The starting design is an 80-residue minibinder that sets several strands and their connecting loops against a glyoxalase-like domain-containing protein.

The target sequence: MAVRQRAGVEAPAPGLVFDHVQIAVADLVAAAARFHADYGLRSIAGGRHPGRGTANRIIPLGDCYLELITIADEDEAERHPASRRVVRAVADGTLFPVWIATVDDLAAERERLLRLRLPLPALTEGSRTKPDGSRLEWRMQELVADGEPSPLPFLIEWQVPAEQYPGWLPPADPQRRVRFRSLLLSDPDPARARSLLGEVLKGQAGWWSVEEGEAGVREVRLAGPRGPIRLSSV

The starting binder: MPKYKATITAYFFRKDGTFEKIMEREIVIEEDETKEVSFEFDGKKYSFELGRDHYPYAIPLDSDYLKDTIYIDVKFKRIS

This is the structural model for those sequences.
């Protein structure tokens, strides 16, 4: 049985694929309880991000996941640039700080996007230690500076074996039946946002849309064994 | 030297996603300090060191992939 695959029983789509969304919450355990009560979704401990003041729990779905994220240390989080999206989301009552797409070769994707004249921040590297002592490592490209609201994703390249992927589940785990379906995004200029997303996602369509509104993620839709699950920002 | 109130909550998380709170404690630590935290659960004693970035996030209780765990939730707030 496959240990990690991007598309379970189906091959993953080529190019960039949905990886995860961050869900900003005030209390990780209360949020985990609500996801379990409302959707039957189990979570596992994530960890803290060193020096960033954030902590998370992971809801693995097989080839993607949901990240419950909170401020665990206000003093650290206020000082660290990477935490500012989460701080802002909690302060504003916004559910989704950002969504993330997986790429196979982040350096190549960065070169492509620079040739399209997108003004990109520097690549960053990230890591955290899981409860079993193993490490997660990744490279990340933000597509807008300084935590500004945007429908655009981060791009992530994972630096771990498939079994260490945060979304991984054993092949027989029934939670694998909950699958990502679509994103509802928003922007004050939705036509421009759609054009940029089309370039970023290399023409992929059918699983994201942009409506007029404040820039960001509005809704994540999953398909479960008992019907659709809709996770909506206020 | 900055001081922080650490609010420590331990939960027993079962593999089916249910949980219960098993310990709650507040301590004060200085920025570079670690302190030992101890508690009992199900007839066993647990102990760990707590610093601002030095604590276990979870203690697995079996070898299954989605396993029963003791989840350690810590919040830090500066108080001086």
């Amino acid at each position: 049985m496959a240990v990690r695959q991007r598309a379970g029983v189906e091959a993953p789509a080529p190019g960039l694929v949905f990886d995860h969304v961050q869900i900003a919450v005030a209390d990780l355990v209360a949020a985990a309880a609500r996801f379990h009560a409302d959707y039957g979704l189990r979570s596992i401990a994530g960890g803290r991000h060193p020096g960033r003041g954030t902590a998370n729990r992971i809801i693995p779905l097989g080839d993607c996941y949901l990240e419950l994220i909170t401020i665990a240390d206000e003093d650290e989080a206020e000082r660290h640039p990477a935490s500012r999206r989460v701080v802002r989301a909690v302060a504003d009552g916004t559910l989704f700080p950002v969504w993330i797409a997986t790429v196979d070769d982040l350096a190549a994707e960065r070169e492509r996007l620079l040739r399209l004249r997108l003004p990109l921040p520097a690549l960053t590297e990230g890591s955290r230690t899981k409860p079993d002592g193993s490490r997660l490592e990744w490279r990340m490209q933000e597509l807008v500076a300084d935590g500004e609201p945007s429908p655009l994703p981060f791009l992530i390249e994972w630096q771990v074996p498939a079994e260490q992927y945060p979304g991984w589940l054993p092949p027989a785990d029934p939670q694998r039946r909950v699958r990502f379906r679509s994103l509802l995004l928003s922007d004050p200029d939705p036509a421009r946002a759609r054009s940029l997303l089309g370039e970023v996602l290399k023409g992929q369509a059918g699983w994201w849309s942009v409506e007029e509104g404040e820039a960001g993620v509005r809704e994540v839709r999953l398909a479960g064994p008992r019907g659709p699950i809709r996770l909506s920002s206020v | 030297m900055p001081k922080y109130k650490a609010t420590i909550t331990a939960y027993f998380f079962r593999k089916d996603g249910t949980f219960e709170k098993i310990m709650e404690r507040e301590i004060v630590i200085e920025e570079d300090e670690t302190k030992e935290v101890s508690f009992e659960f199900d007839g066993k004693k647990y102990s760990f060191e707590l610093g601002r970035d030095h604590y276990p996030y979870a203690i697995p209780l079996d070898s299954d992939y989605l396993k029963d765990t003791i989840y350690i939730d810590v919040k830090f707030k500066r108080i001086s």

All structures here are modelled, and every effect on binding is a computer's judgement of the predicted interface, not a measurement.

The binder's Tyr11, Phe13, Phe19 and Tyr71 gather around the target's Val29, on a helix. Its Lys75 and Phe76 hydrogen-bond to the target's stretch from Thr70 to Ala72, and its Arg52 pairs with the target's Asp73 and Glu76.

We begin with the binder mutant Y65G/K75I. Tyr65, in a loop, lies against the target's Trp168, Leu169 and Pro170 and hydrogen-bonds to the Trp168 backbone. Lys75, on a strand, bonds to the target's Thr70 and the backbone of Ala26 and Ile71. The mutant ranks far worse, and the model cannot place it reliably. Glycine has no ring and isoleucine no amine, so either loss could be responsible.

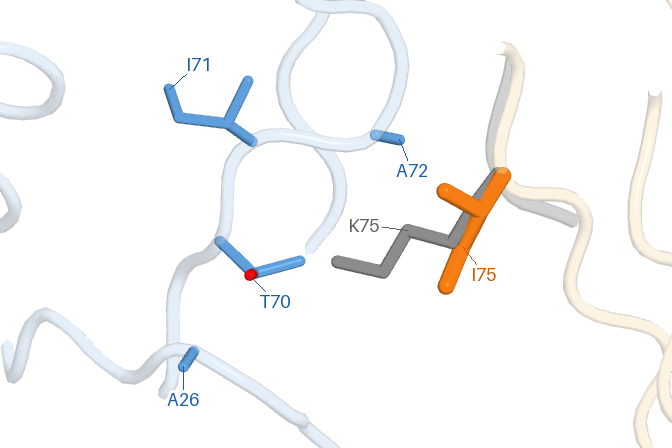
K75I beside the target's Ala26, Thr70, Ile71 and Ala72, with the old side chain gray, the new one orange and target residues blue. Throughout, dashed lines are the polar contacts of just the one model drawn; the description keeps to bonds found in a majority of the models.

P2K/Y57P alters two loop residues: Pro2, which has no consistent partner, and Tyr57, which rests on the target's Gly47 and Arg48. This pair is expected to enhance affinity and becomes the running best. Pro57 meets the target's Gly47 and Pro131, while Lys2 sits near the like-charged target Arg79. Proline may stiffen the loop usefully, though the two effects cannot be separated.

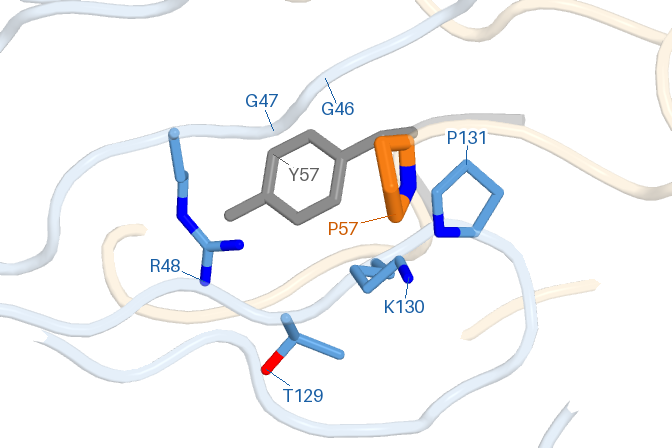
Y57P with the target's Gly47, Arg48 and Pro131.

Next comes K15T/Y55W/R78K. Lys15 grazes the target's Arg42, Tyr55 leans on its Arg48, and Arg78 lies against its Asp75, near Arg79. The ranking hardly moves, so we keep the running best. Thr15 remains peripheral, Trp55 additionally reaches the target's Ala72, and Lys78 retains Asp75. The binder's Tyr65 loses its hold on the target's Trp168, perhaps offsetting any gain.

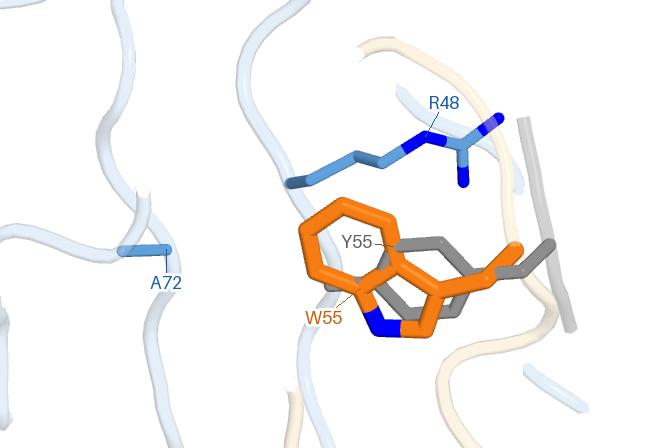
Y55W with the target's Arg48 and Ala72.

In F19G/Y65L, the residues replaced are Phe19, a strand residue covering the target's Val29 and Ala33, and Tyr65, beside the target's Trp168. Predicted affinity is sharply reduced, and no dependable binding arrangement emerges. Glycine would leave a gap in the hydrophobic cluster, a plausible cause, but leucine may contribute too.

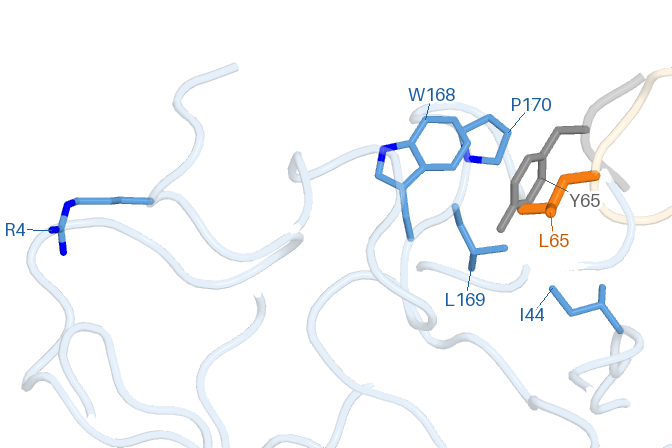
Y65L with the target's Ile44, Trp168, Leu169 and Pro170.

R52K/R78Y exchanges two arginines, one salt-bridged to the target's Asp73 and Glu76, the other touching its Asp75. It ranks worse. Lys52 keeps the salt bridges but comes near the target's positive Arg48, and Tyr78 still touches Asp75. Elsewhere, the binder's Tyr4 loses that aspartate and Tyr65 loses its hydrogen bond. Less favorable charge placement along this acidic patch may be the cost.

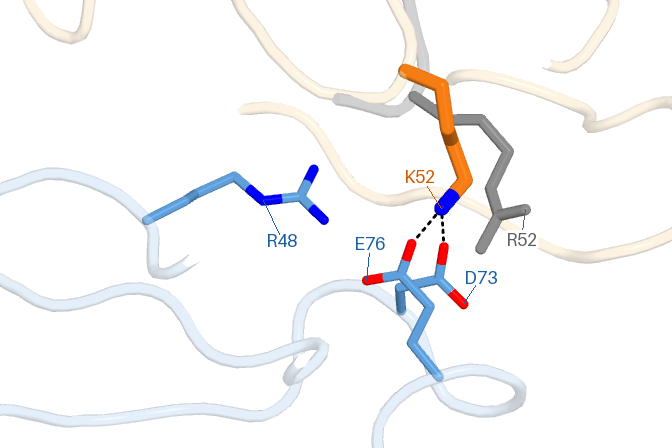
R52K with the target's Arg48, Asp73 and Glu76.

Now consider F13L/R78Q. Phe13 sits on a strand against the target's Val29 and Arg57, and Arg78 is again beside the target's Asp75. The mutant is expected to reduce affinity greatly, and its position on the target becomes uncertain. Leucine may underfill the ring's space, while glutamine removes a positive charge next to an acid.

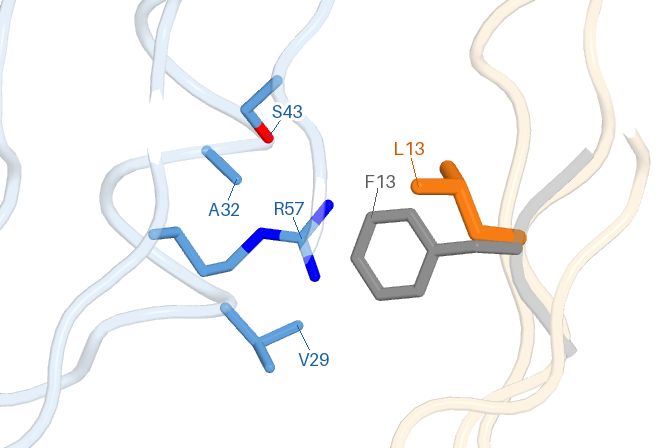
F13L with the target's Val29, Ala32 and Arg57.

Y55Q/F76Y changes the ring on the target's Arg48 along with Phe76, which touches the target's Asp73 and pairs backbone to backbone with its Ala72. The two designs rank about level, and the running best stands. Gln55 bonds to the Arg48 backbone, and Tyr76 extends the pairing to the target's Glu74. However, the binder's Pro57 loses its contacts and Lys75 lets go of the target's Thr70, so gains and losses may cancel.

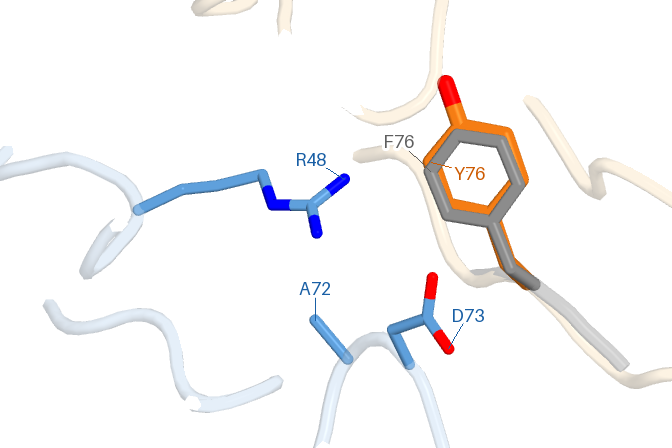
F76Y with the target's Arg48, Ala72 and Asp73.

Y4F/K75A/F76K involves Tyr4, hydrogen-bonded to the target's Asp75, and the neighboring Lys75 and Phe76, which grip the target around Ile71 and Ala72. It ranks much worse, with no trustworthy model of the complex. Removing both the hydroxyl and the amine at 75 probably strips away useful hydrogen bonds, and the new lysine next door does not rescue the design.

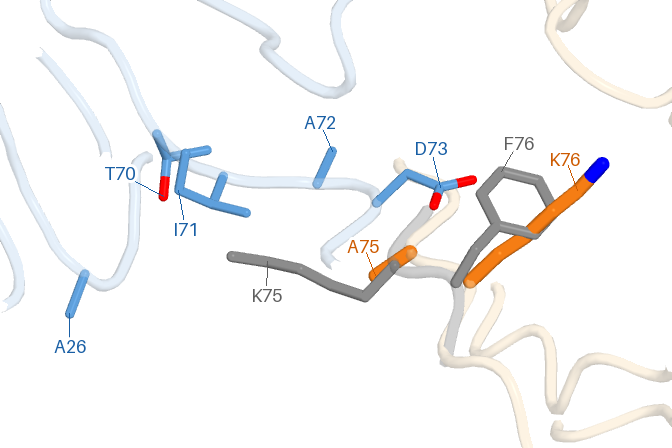
F76K and K75A with the target's Ala26 and Thr70 through Asp73.

T18N/A58M acts on two strand residues. Thr18 brushes the target's His36, and Ala58 touches its Pro131. The expected result is a large reduction in affinity. Asn18 stays marginal, Met58 reaches the target's Ala45 as well as Pro131, and the binder's Pro57 loses the target's Gly47. Methionine might crowd this spot, but the contacts do little to explain so steep a fall.

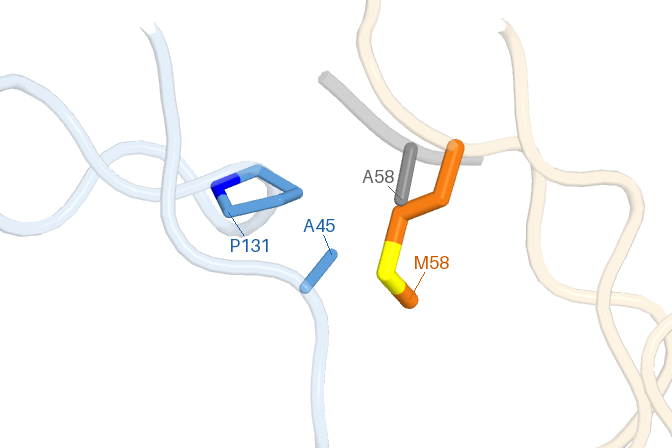
A58M with the target's Ala45 and Pro131.

With K67G/Y71F we change a loop lysine that has no regular partner and a strand tyrosine lying against the target's Val29, Ala45 and Arg57. This mutant ranks better and takes over as the running best. Gly67 makes no lasting contact, and Phe71 keeps the same neighbors, so the contacts offer no explanation. Shedding a hydroxyl may suit the largely nonpolar site, or glycine may relax the loop.

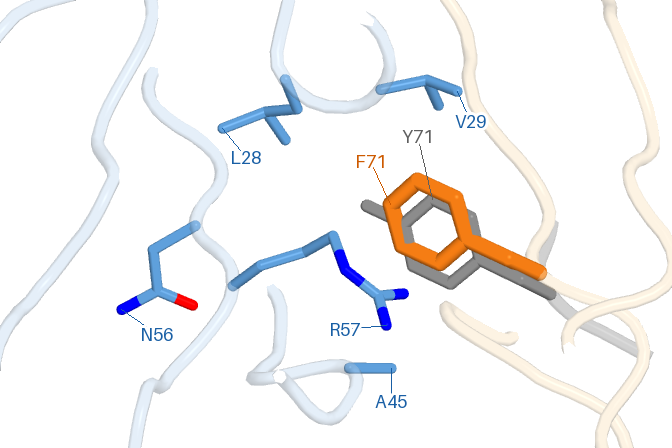
Y71F with the target's Leu28, Val29, Ala45 and Arg57.

G17E/K75V replaces Gly17, just within reach of the target's His36 and Arg42, and the hydrogen-bonding Lys75. Affinity is expected to be greatly reduced, and the model settles on no clear placement. Valine cannot supply lysine's bonds to the target's Ala26, Thr70 and Ile71, and glutamate may not fit where glycine did.

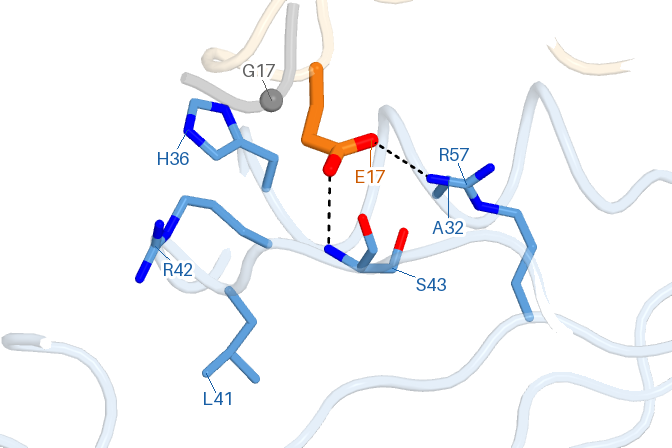
G17E with the target's Ala32, His36 and Arg42.

R52V/D53G/Y65G is confined to loops. Arg52 holds the target's Asp73 and Glu76, Asp53 touches its Pro50 and makes a backbone hydrogen bond to its Arg48, and Tyr65 now rests on its Ile44 and Trp168. This ranks far worse, with an unreliable predicted complex. Lost salt bridges, a lost ring and added flexibility could all contribute.

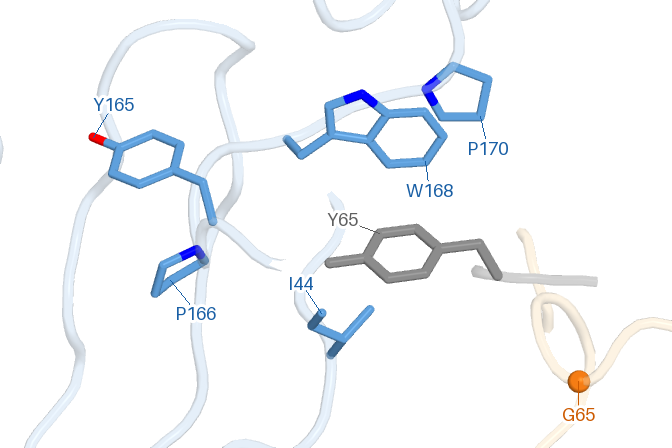
Y65G with the target's Ile44, Trp168 and Pro170.

D53L/F76S revisits Asp53, which also lies near the target's like-charged Glu76, and Phe76, against the target's Asp73. Predicted affinity is essentially unchanged, and neither mutation is kept. Leu53 touches the target's Asp73 and Glu76, while Ser76 hydrogen-bonds to that aspartate and preserves the pairing with Ala72. The backbone at 76 therefore seems to matter more than the ring.

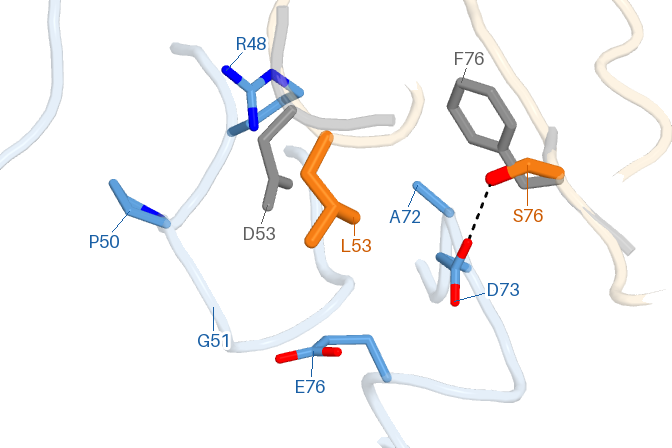
D53L and F76S with the target's Arg48, Ala72, Asp73 and Glu76.

Y11F/Y65F removes the hydroxyls from Tyr11, on the target's Val29, and Tyr65, on its Ile44 and Trp168. It ranks about the same and is not carried forward. Phe11 stays on Val29, and Phe65 covers the target's Trp168, Leu169 and Pro170. Both hydroxyls appear dispensable here.

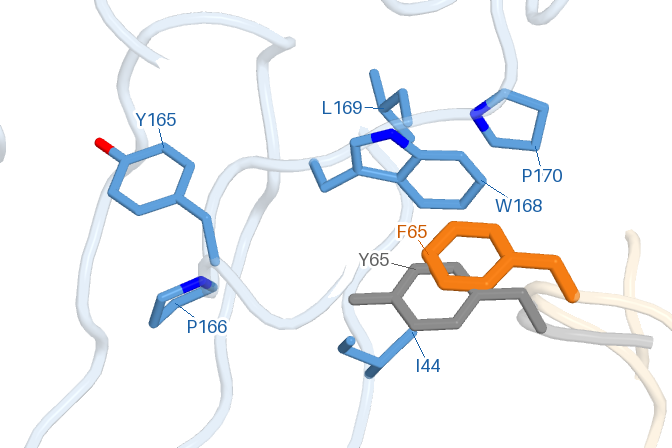
Y65F with the target's Ile44, Trp168, Leu169 and Pro170.

P60T/Y65N/V74P takes that same Tyr65 together with two strand residues, Pro60, which skims the target's Pro131, and Val74, which skims its Ala72. The combination is expected to enhance affinity, giving us a new running best. Thr60 meets the target's Pro131 and Asp132, and Asn65 hydrogen-bonds to both the side chain and backbone of Asp132. Pro74 remains peripheral. Meanwhile the binder's Leu66 covers the target's Trp168 and Pro170. The loop apparently gains a polar anchor while keeping its hydrophobic contact, although no mutation can take sole credit.

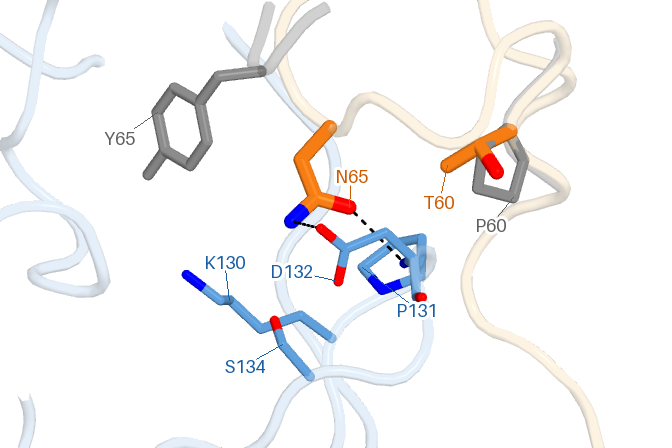
Y65N and P60T with the target's Lys130, Pro131, Asp132 and Ser134.

G17V/R52E alters Gly17, still close to the target's His36 and Arg42, and Arg52, now salt-bridged to its Asp73. The mutant ranks far worse and cannot be positioned with any certainty. Glutamate would face an acidic patch and probably be repelled, and valine may crowd the glycine's place.

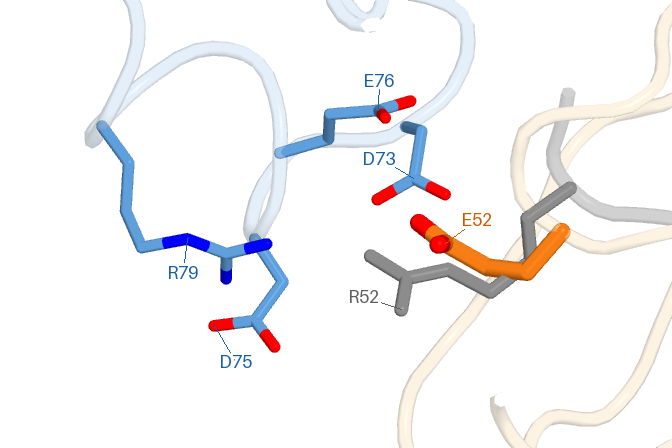
R52E with the target's Asp73, Asp75, Glu76 and Arg79.

The best design overall carries P2K/Y57P, K67G/Y71F and P60T/Y65N/V74P. It ranks far better than the start, and its interface is predicted with confidence.

Its sequence: MKKYKATITAYFFRKDGTFEKIMEREIVIEEDETKEVSFEFDGKKYSFELGRDHYPPAITLDSDNLGDTIFIDPKFKRIS

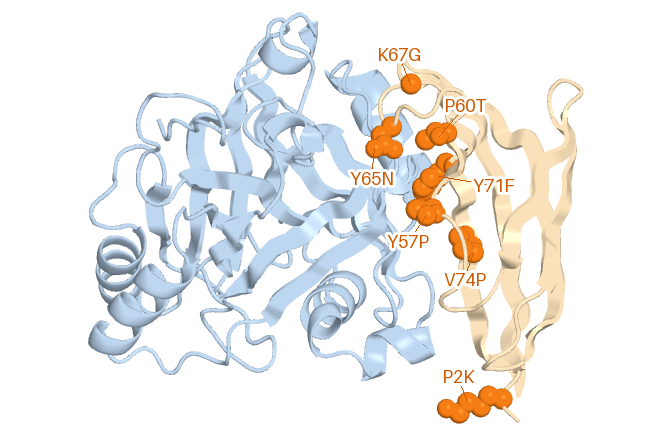
The final complex, with the target pale blue, the binder pale orange and side chains that differ from the start as orange spheres.

So what does this target want? The predictions favor aromatic rings at binder positions 11, 13, 19 and 71, surrounding the target's Val29, with no need for a hydroxyl at 11 or 71. They favor Lys75 bonding to the target's Thr70 and Ile71, backbone pairing from position 76 to its Ala72, and Arg52 and Tyr4 facing its Asp73 and Asp75. Around the target's Gly47, Pro131 and Asp132, the favored set is compact: Pro57, Ala58, Thr60 and Asn65. Position 65 can be aromatic, or polar when Leu66 covers the target's Trp168, while positions 53, 55 and 76 accept varied side chains.

The predictions argue against shrinking the rings at 13 and 19, replacing Lys75, removing the positive charge at 52, or adding bulk at 17 or 58. Each of those changes came with other mutations, so these are warnings rather than isolated effects.